The binder covers a surface of PurS, a subunit of bacterial phosphoribosylformylglycinamidine synthase, where largely nonpolar loops meet helices and strands. Leucine, isoleucine and proline side chains offer places to pack, exposed backbone offers hydrogen bonds, and a few charged residues lie alongside. All structures and binding effects described here are inferred by computation, and none has been observed experimentally.

Target sequence: MFEVKITINLKPTVNNPEGLTIKSSLESLGFSNLNSVRVGKNIIVKIDSDDKNEVILQVEEMCSKLLANPIIEQYEFDINQI

Starting binder, a 68-residue minibinder: DRLTPRDERTLDAVVRRASELLESGEKPRRVLYYLQGAAAGVRSPAAKIVLSYWAYRFEEWVEGLERQ

The binder's third helix makes most of the contacts, running from target L66 across the N69–I72 loop to target P17. Its first two helices add packing at target P70 and I71. Each step edits the incumbent, the best design so far, and is compared with it.

Step 1 is Y53F, in the binder's third helix, where the tyrosine rests against target L66. The design ranks better and becomes the incumbent. F53 reaches both L66 and L67 of the target, and binder W61 adds contact with target P17. The edit keeps the aromatic ring and removes its hydroxyl, which probably suits a pair of leucine side chains with no hydrogen bond to offer.

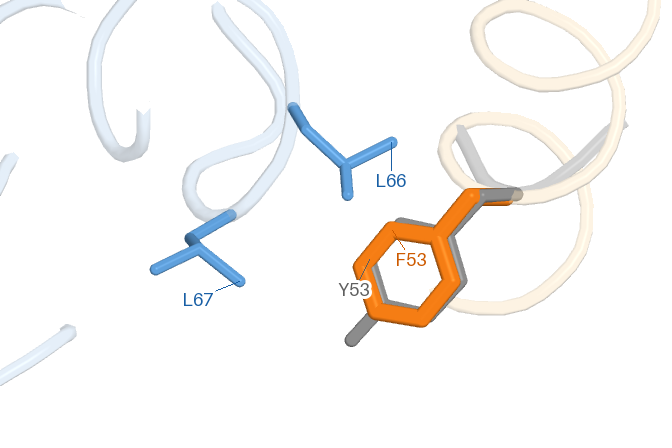
Y53F beside target L66 and L67, with the old side chain in gray, the new one in orange and target residues in blue. The close-ups each come from a single predicted structure, whose polar contacts are dashed; the text counts only contacts that most of the models share.

Step 2 combines E8S/L22I in the binder's first helix. E8 forms a salt bridge with target K65, while L22 only grazes target I71 and I72. Together the edits are predicted to impair binding greatly. S8 hydrogen bonds to the lysine, I22 remains peripheral, and binder F53 loses target L67. Giving up the charge pair could be costly, as could placing a beta-branched side chain in a helix; the two effects cannot be separated here.

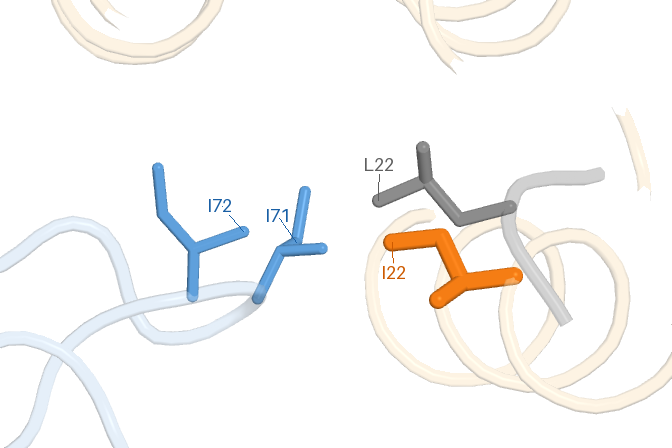
L22I near target I71 and I72.

Step 3, F53M, replaces the ring lying on target L66 and L67 with a flexible nonpolar chain. This design is predicted to bind much worse. M53 keeps only L66, the hydrogen bond from binder W54 shifts from the backbone of target L66 to that of K65, and binder R57 stops packing on target K41. Hydrophobicity alone seems insufficient: a flat, rigid ring may also keep its neighbors in position.

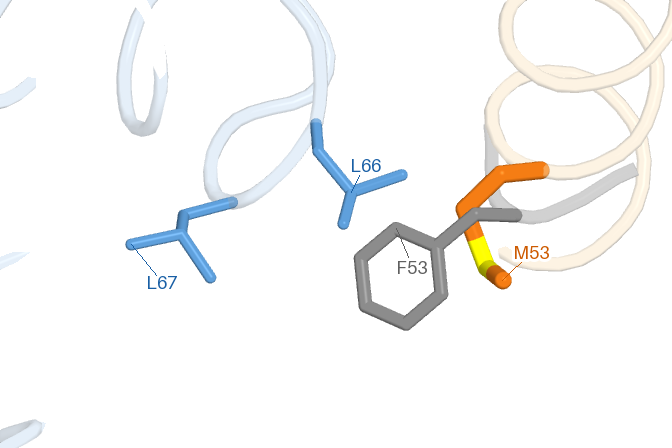
F53M with target L66 and L67.

In step 4, F58Y adds a hydroxyl to a third-helix ring that packs on target I72. It ranks far worse. Y58 still meets I72, but binder F53 slips off target L67. The hydroxyl may be hard to accommodate in these nonpolar surroundings, nudging the helix out of place.

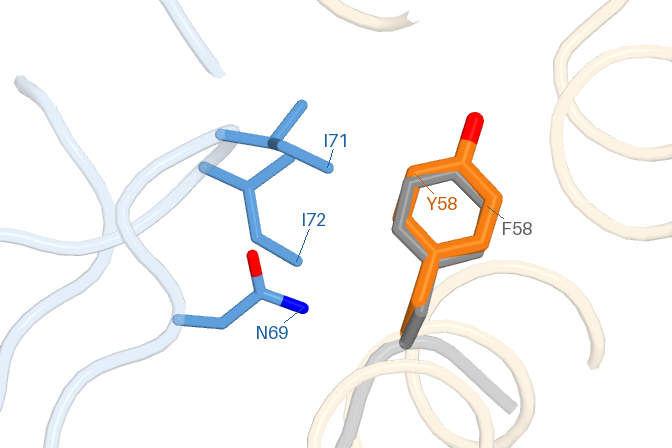
F58Y among target N69, I71 and I72.

Step 5 tries F53M/G64N, changing the ring on target L66 and L67 along with a third-helix glycine at the fringe of target P17. The pair is expected to hurt badly. N64 packs on P17, but binder W61 loses that contact; M53 again misses target L67, and the hydrogen bond from binder W54 shifts as before. F53M was already a large setback alone, and the asparagine does not rescue it.

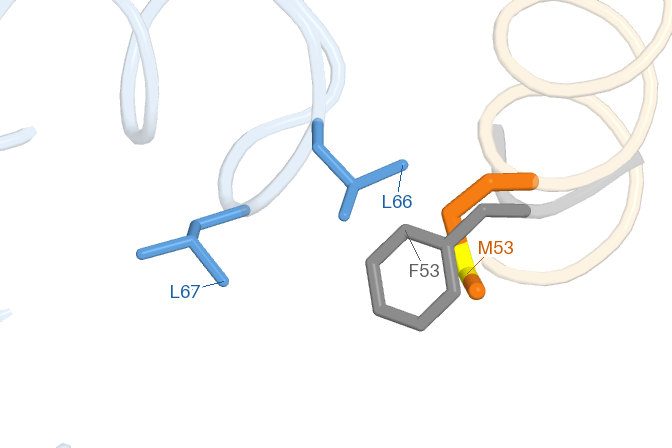
F53M, from the F53M/G64N design, next to target L66 and L67.

Step 6 is A18T/F53A/W54F. Binder A18 touches target I71, and F53 covers the two leucines. W54 packs on target N69 and P70 and hydrogen bonds to N69 and the backbone of L66. The result ranks far worse, and no bound arrangement can be modelled with confidence. Alanine removes a ring and phenylalanine lacks tryptophan's NH donor, both plausible losses, though no single edit can be blamed.

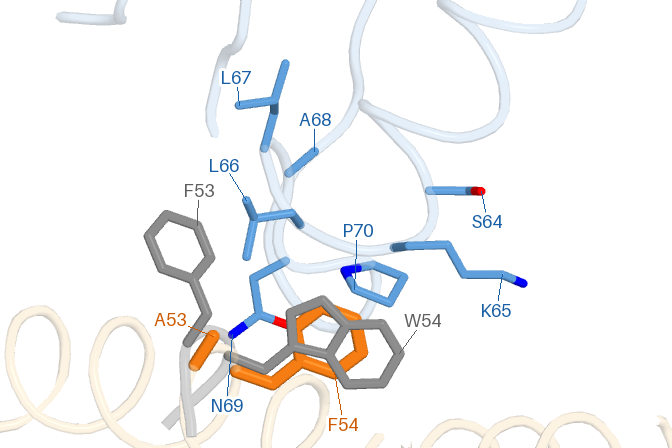
W54F and F53A along target residues S64 through P70.

Step 7 enlarges two first-helix residues with V15F/S19Q. The valine sits against target P70 and I71, and the serine just brushes I71. Predicted binding is much worse, and the binder's placement becomes too uncertain to read contacts from. There may be too little room for larger side chains against this loop.

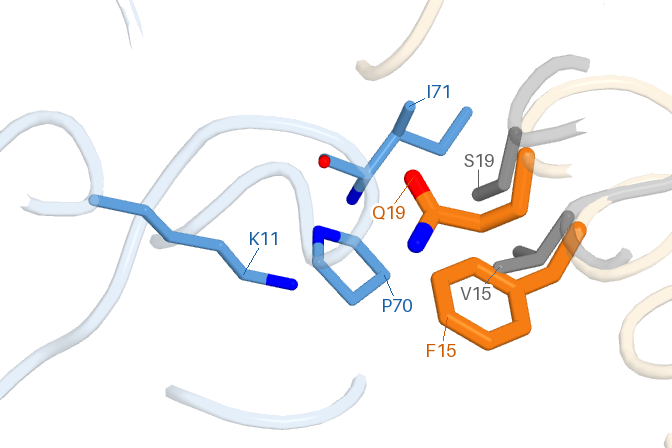
V15F and S19Q near target K11, P70 and I71.

Step 8, E8D/F58V/E60L, alters the binder's salt bridges to target K65 (from E8) and K41 (from E60 in the third helix), plus its ring on target I72. The combination is predicted to impair binding severely. D8 preserves its bridge, but L60 finds no steady partner, and V58 leaves I72 and barely reaches target N69. Contacts of binder F53 and W54 erode too. The lost packing and the lost charge pair are both reasonable suspects.

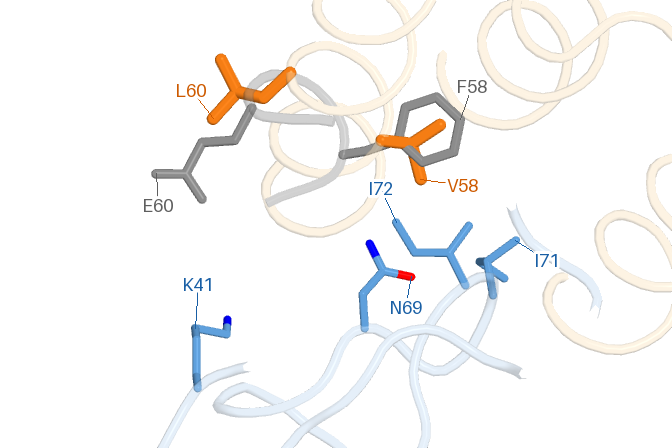
F58V and E60L with target K41, N69, I71 and I72.

Step 9 brings L3M/S19V/R57M. L3, in the binder's opening loop, leans on target K65, and S19 skims target I71. R57, in the third helix, packs on target K41, hydrogen bonds to the backbone of L67 and forms a salt bridge with E73. This variant ranks far below the incumbent. V19 gains packing on I71 and M57 on target A68 and N69, but M3 largely withdraws, and the polar links of position 57 vanish, along with those of binder W54 to target L66 and binder E60 to target K41. The extra nonpolar contact apparently cannot pay for that network.

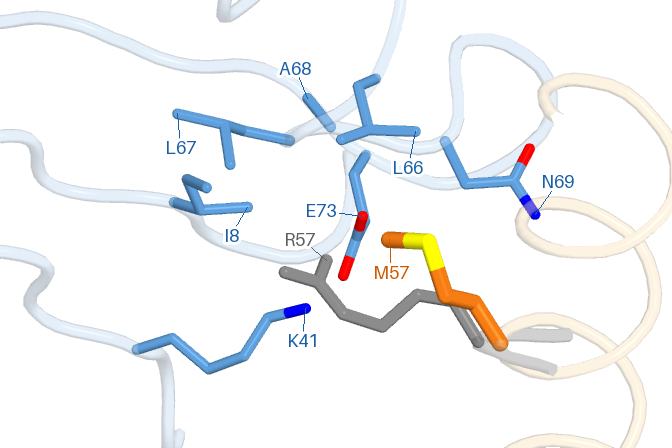
R57M surrounded by target K41, L67, A68, N69 and E73.

In step 10, E60T/L65F changes the binder glutamate paired with target K41 and the third-helix leucine resting on target N15 and P17. The edits are expected to hurt greatly, and the prediction gives no reliable complex. Threonine cannot make the salt bridge and is a poor helix former, while phenylalanine may fit the leucine's place badly.

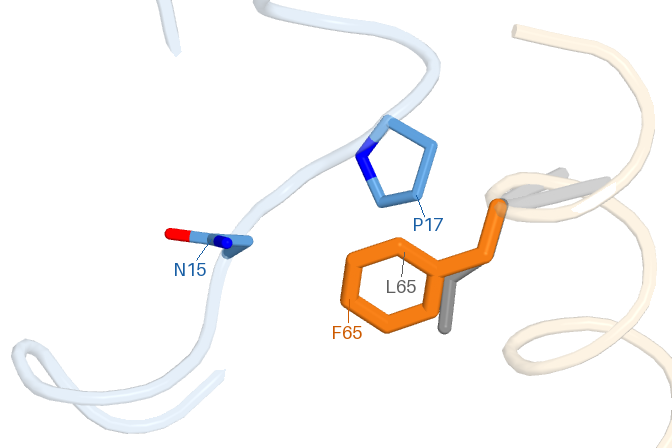
L65F, from the E60T/L65F design, beside target N15 and P17.

Step 11 makes the single edit L22V, at a binder residue only marginally in contact with target I71 and I72. It is predicted to bind far worse. V22 retains a faint touch on I71, while farther away binder F53 loses target L67 and binder W54 loses its bond to target L66. The leucine probably supports the packing of the binder's own helices, which would also fit the result of the design carrying L22I.

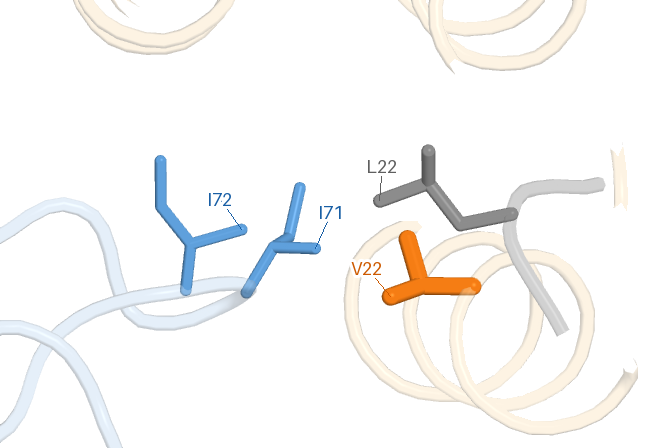
L22V near target I71 and I72.

Step 12 remodels the binder's C-terminal region with E60W/G64F/Q68D. E60 pairs with target K41, G64 lies at the edge of target P17, and Q68 packs on that proline and hydrogen bonds to its backbone. The design ranks much worse, with no trustworthy placement on the target. Two large rings may crowd the interface, and aspartate lacks the amide that lets glutamine donate to a backbone carbonyl.

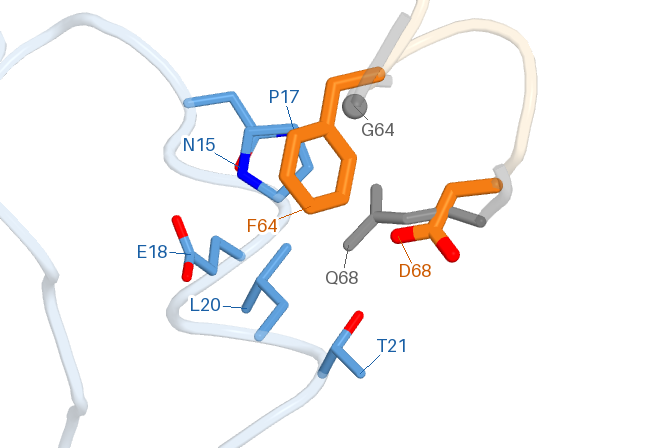
Q68D and G64F with target N15, P17, E18, L20 and T21.

Step 13 is E8D/L35M/L65F. Binder E8 bridges to target K65, L35 in the second helix contacts target I71, and binder L65 covers target N15 and P17. Together these edits are predicted to impair binding. D8 and M35 keep their partners, whereas F65 holds N15 but loses P17. That makes the phenylalanine a plausible cause, although it is never tested alone.

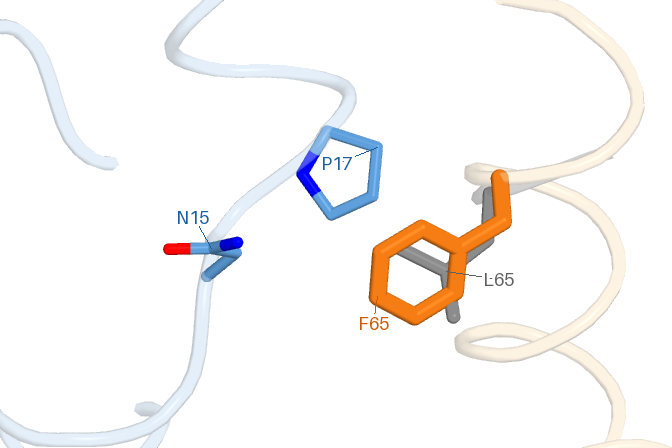
L65F, from the E8D/L35M/L65F design, beside target N15 and P17.

Step 14, R17Y/V31I, changes residues in the binder's first and second helices, neither in steady contact with the target. The pair is predicted to improve binding and is carried forward in the new incumbent. Y17 and I31 also stay off the target, but binder R57 gains packing on target N69. Better packing within the binder might steady its binding face, though the contacts do not establish this or show which edit matters.

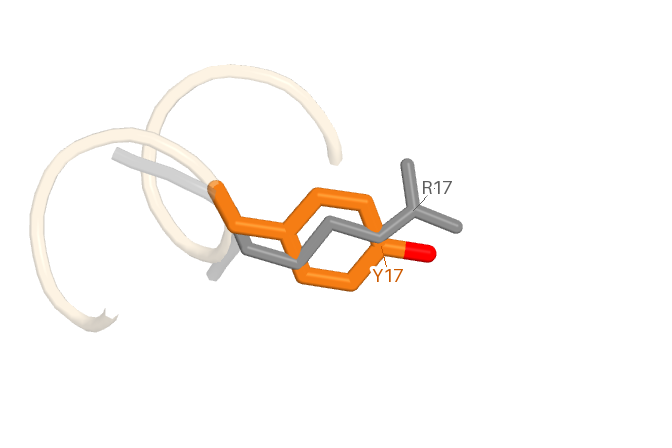
R17Y on the binder, with no target residue close enough to be drawn.

Step 15 applies P5A/F53Y, changing a first-helix proline away from the target and restoring the hydroxyl to the ring on target L66 and L67. It ranks worse. Y53 touches both leucines this time, but binder R57 loses its packing on target N69 and E73. The direction agrees with step 1, suggesting that the hydroxyl matters beyond simply reaching L67, although P5A may contribute.

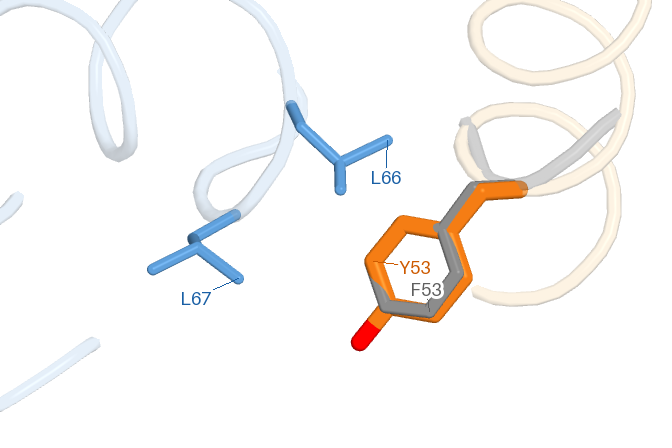
F53Y against target L66 and L67.

In step 16, A18R puts a long, charged side chain where the binder's alanine meets target I71. The edit is expected to hurt. R18 still packs on the isoleucine, but binder R57 again loses packing on target N69 and E73. Arginine's bulk or charge probably fits poorly here and disturbs the rest of the interface.

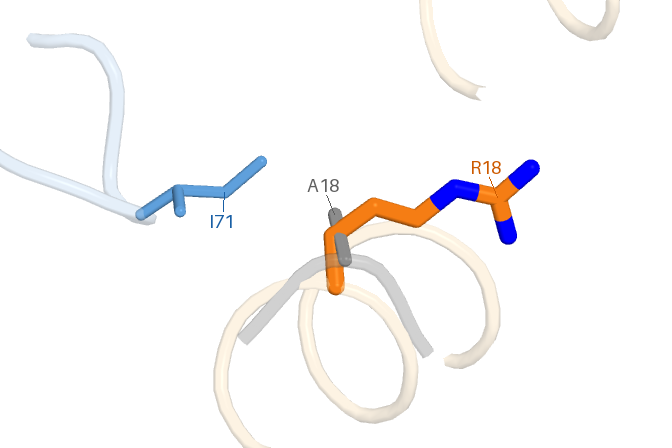
A18R beside target I71.

Step 17 is V14I, at a first-helix position of the binder with no consistent target contact. The design ranks about the same, so the incumbent stays. I14 makes no steady contact either, and the additional carbon seems simply to be tolerated.

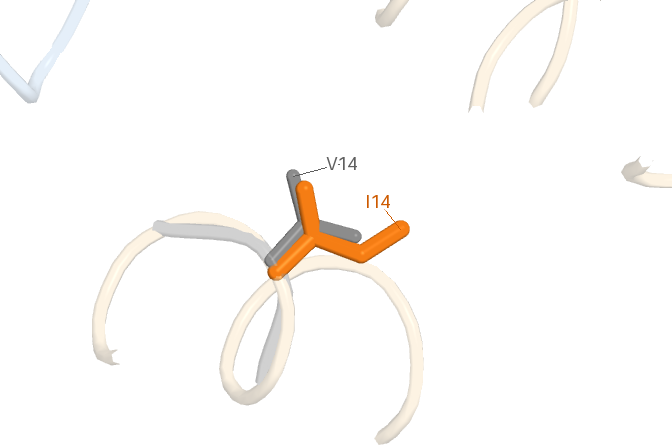
V14I on the binder, with no target residue near enough to be drawn.

Step 18, A18S, adds a hydroxyl to the binder's alanine on target I71. Predicted binding is essentially unchanged, and the edit is not kept. S18 maintains the contact. Set beside A18R, this suggests that small size matters more here than strict nonpolarity.

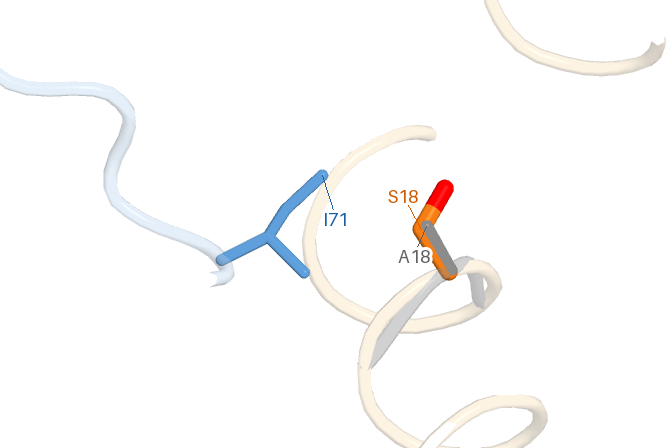
A18S beside target I71.

Step 19 makes one edit in each binder helix, D12Q/Y33D/Y56G, all at residues without steady target contacts. The design is predicted to bind better and becomes the incumbent. None of the new residues engages the target steadily, so the contacts do not explain the gain. An effect on the binder's shape or surface charge is possible, but cannot be assigned to any one edit.

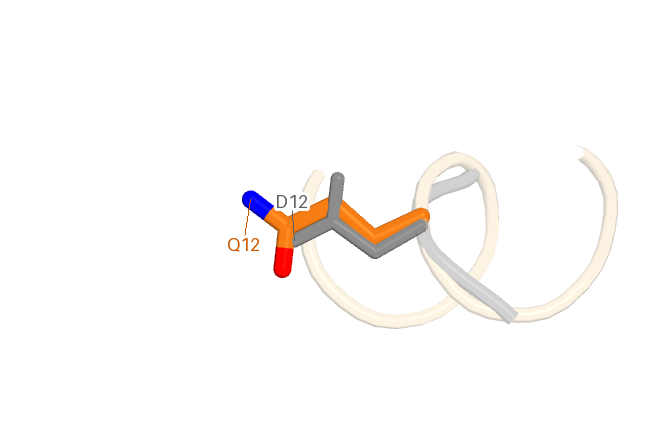
D12Q on the binder, with no target residue within drawing range.

The best design overall is the one from step 19. It carries D12Q/R17Y/V31I/Y33D/F53Y's reverse, Y53F, together with Y56G, and it ranks far better than the start, with a confidently predicted interface. Of these edited positions, only 53 is in steady contact with the target.

Final binder: DRLTPRDERTLQAVVRYASELLESGEKPRRILDYLQGAAAGVRSPAAKIVLSFWAGRFEEWVEGLERQ

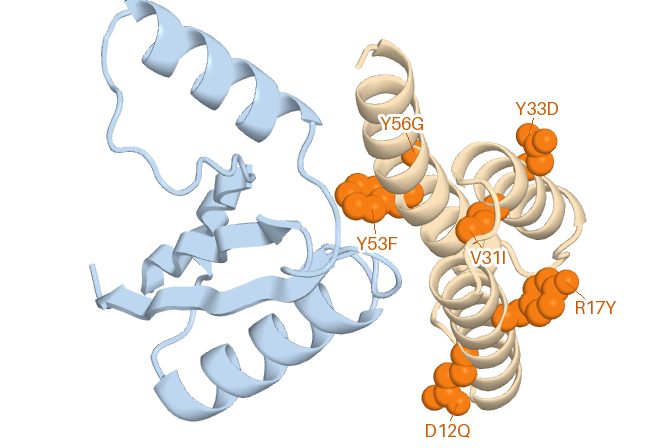
The final complex, with the target in pale blue, the binder in pale orange and side chains that differ from the start as orange spheres.

For this target, the predictions favor a helix presenting aromatic side chains to the nonpolar loops. Binder positions 53 and 58 do best with phenylalanine, on target L66/L67 and I72 respectively; tyrosine fares worse at both, as does methionine at 53. Binder W54 packs on target N69 and P70 while bonding to the backbone of L66 and A68. Binder W61 covers target L10, V14 and I72 and bonds to the backbone of N15, though its importance is inferred from contacts alone.

Around these rings, the favored designs keep polar partners: binder R57 for target E73 and the L67 backbone, E60 for target K41, an acid at position 8 for target K65, and Q68 for target P17 and T21. They also keep modest side chains, with binder V15 on target P70, alanine or serine at 18 and leucine at 35 against target I71, and leucine at 65 on target P17. Much of this evidence comes from combined edits and is correspondingly tentative.

The predictions argue against trading those polar links for nonpolar contact, crowding target I71 or P17 with bulky residues, and shortening binder L22, which seems to support the interface from behind. With the contacting residues preserved, they favor looking for further gains in the rest of the binder.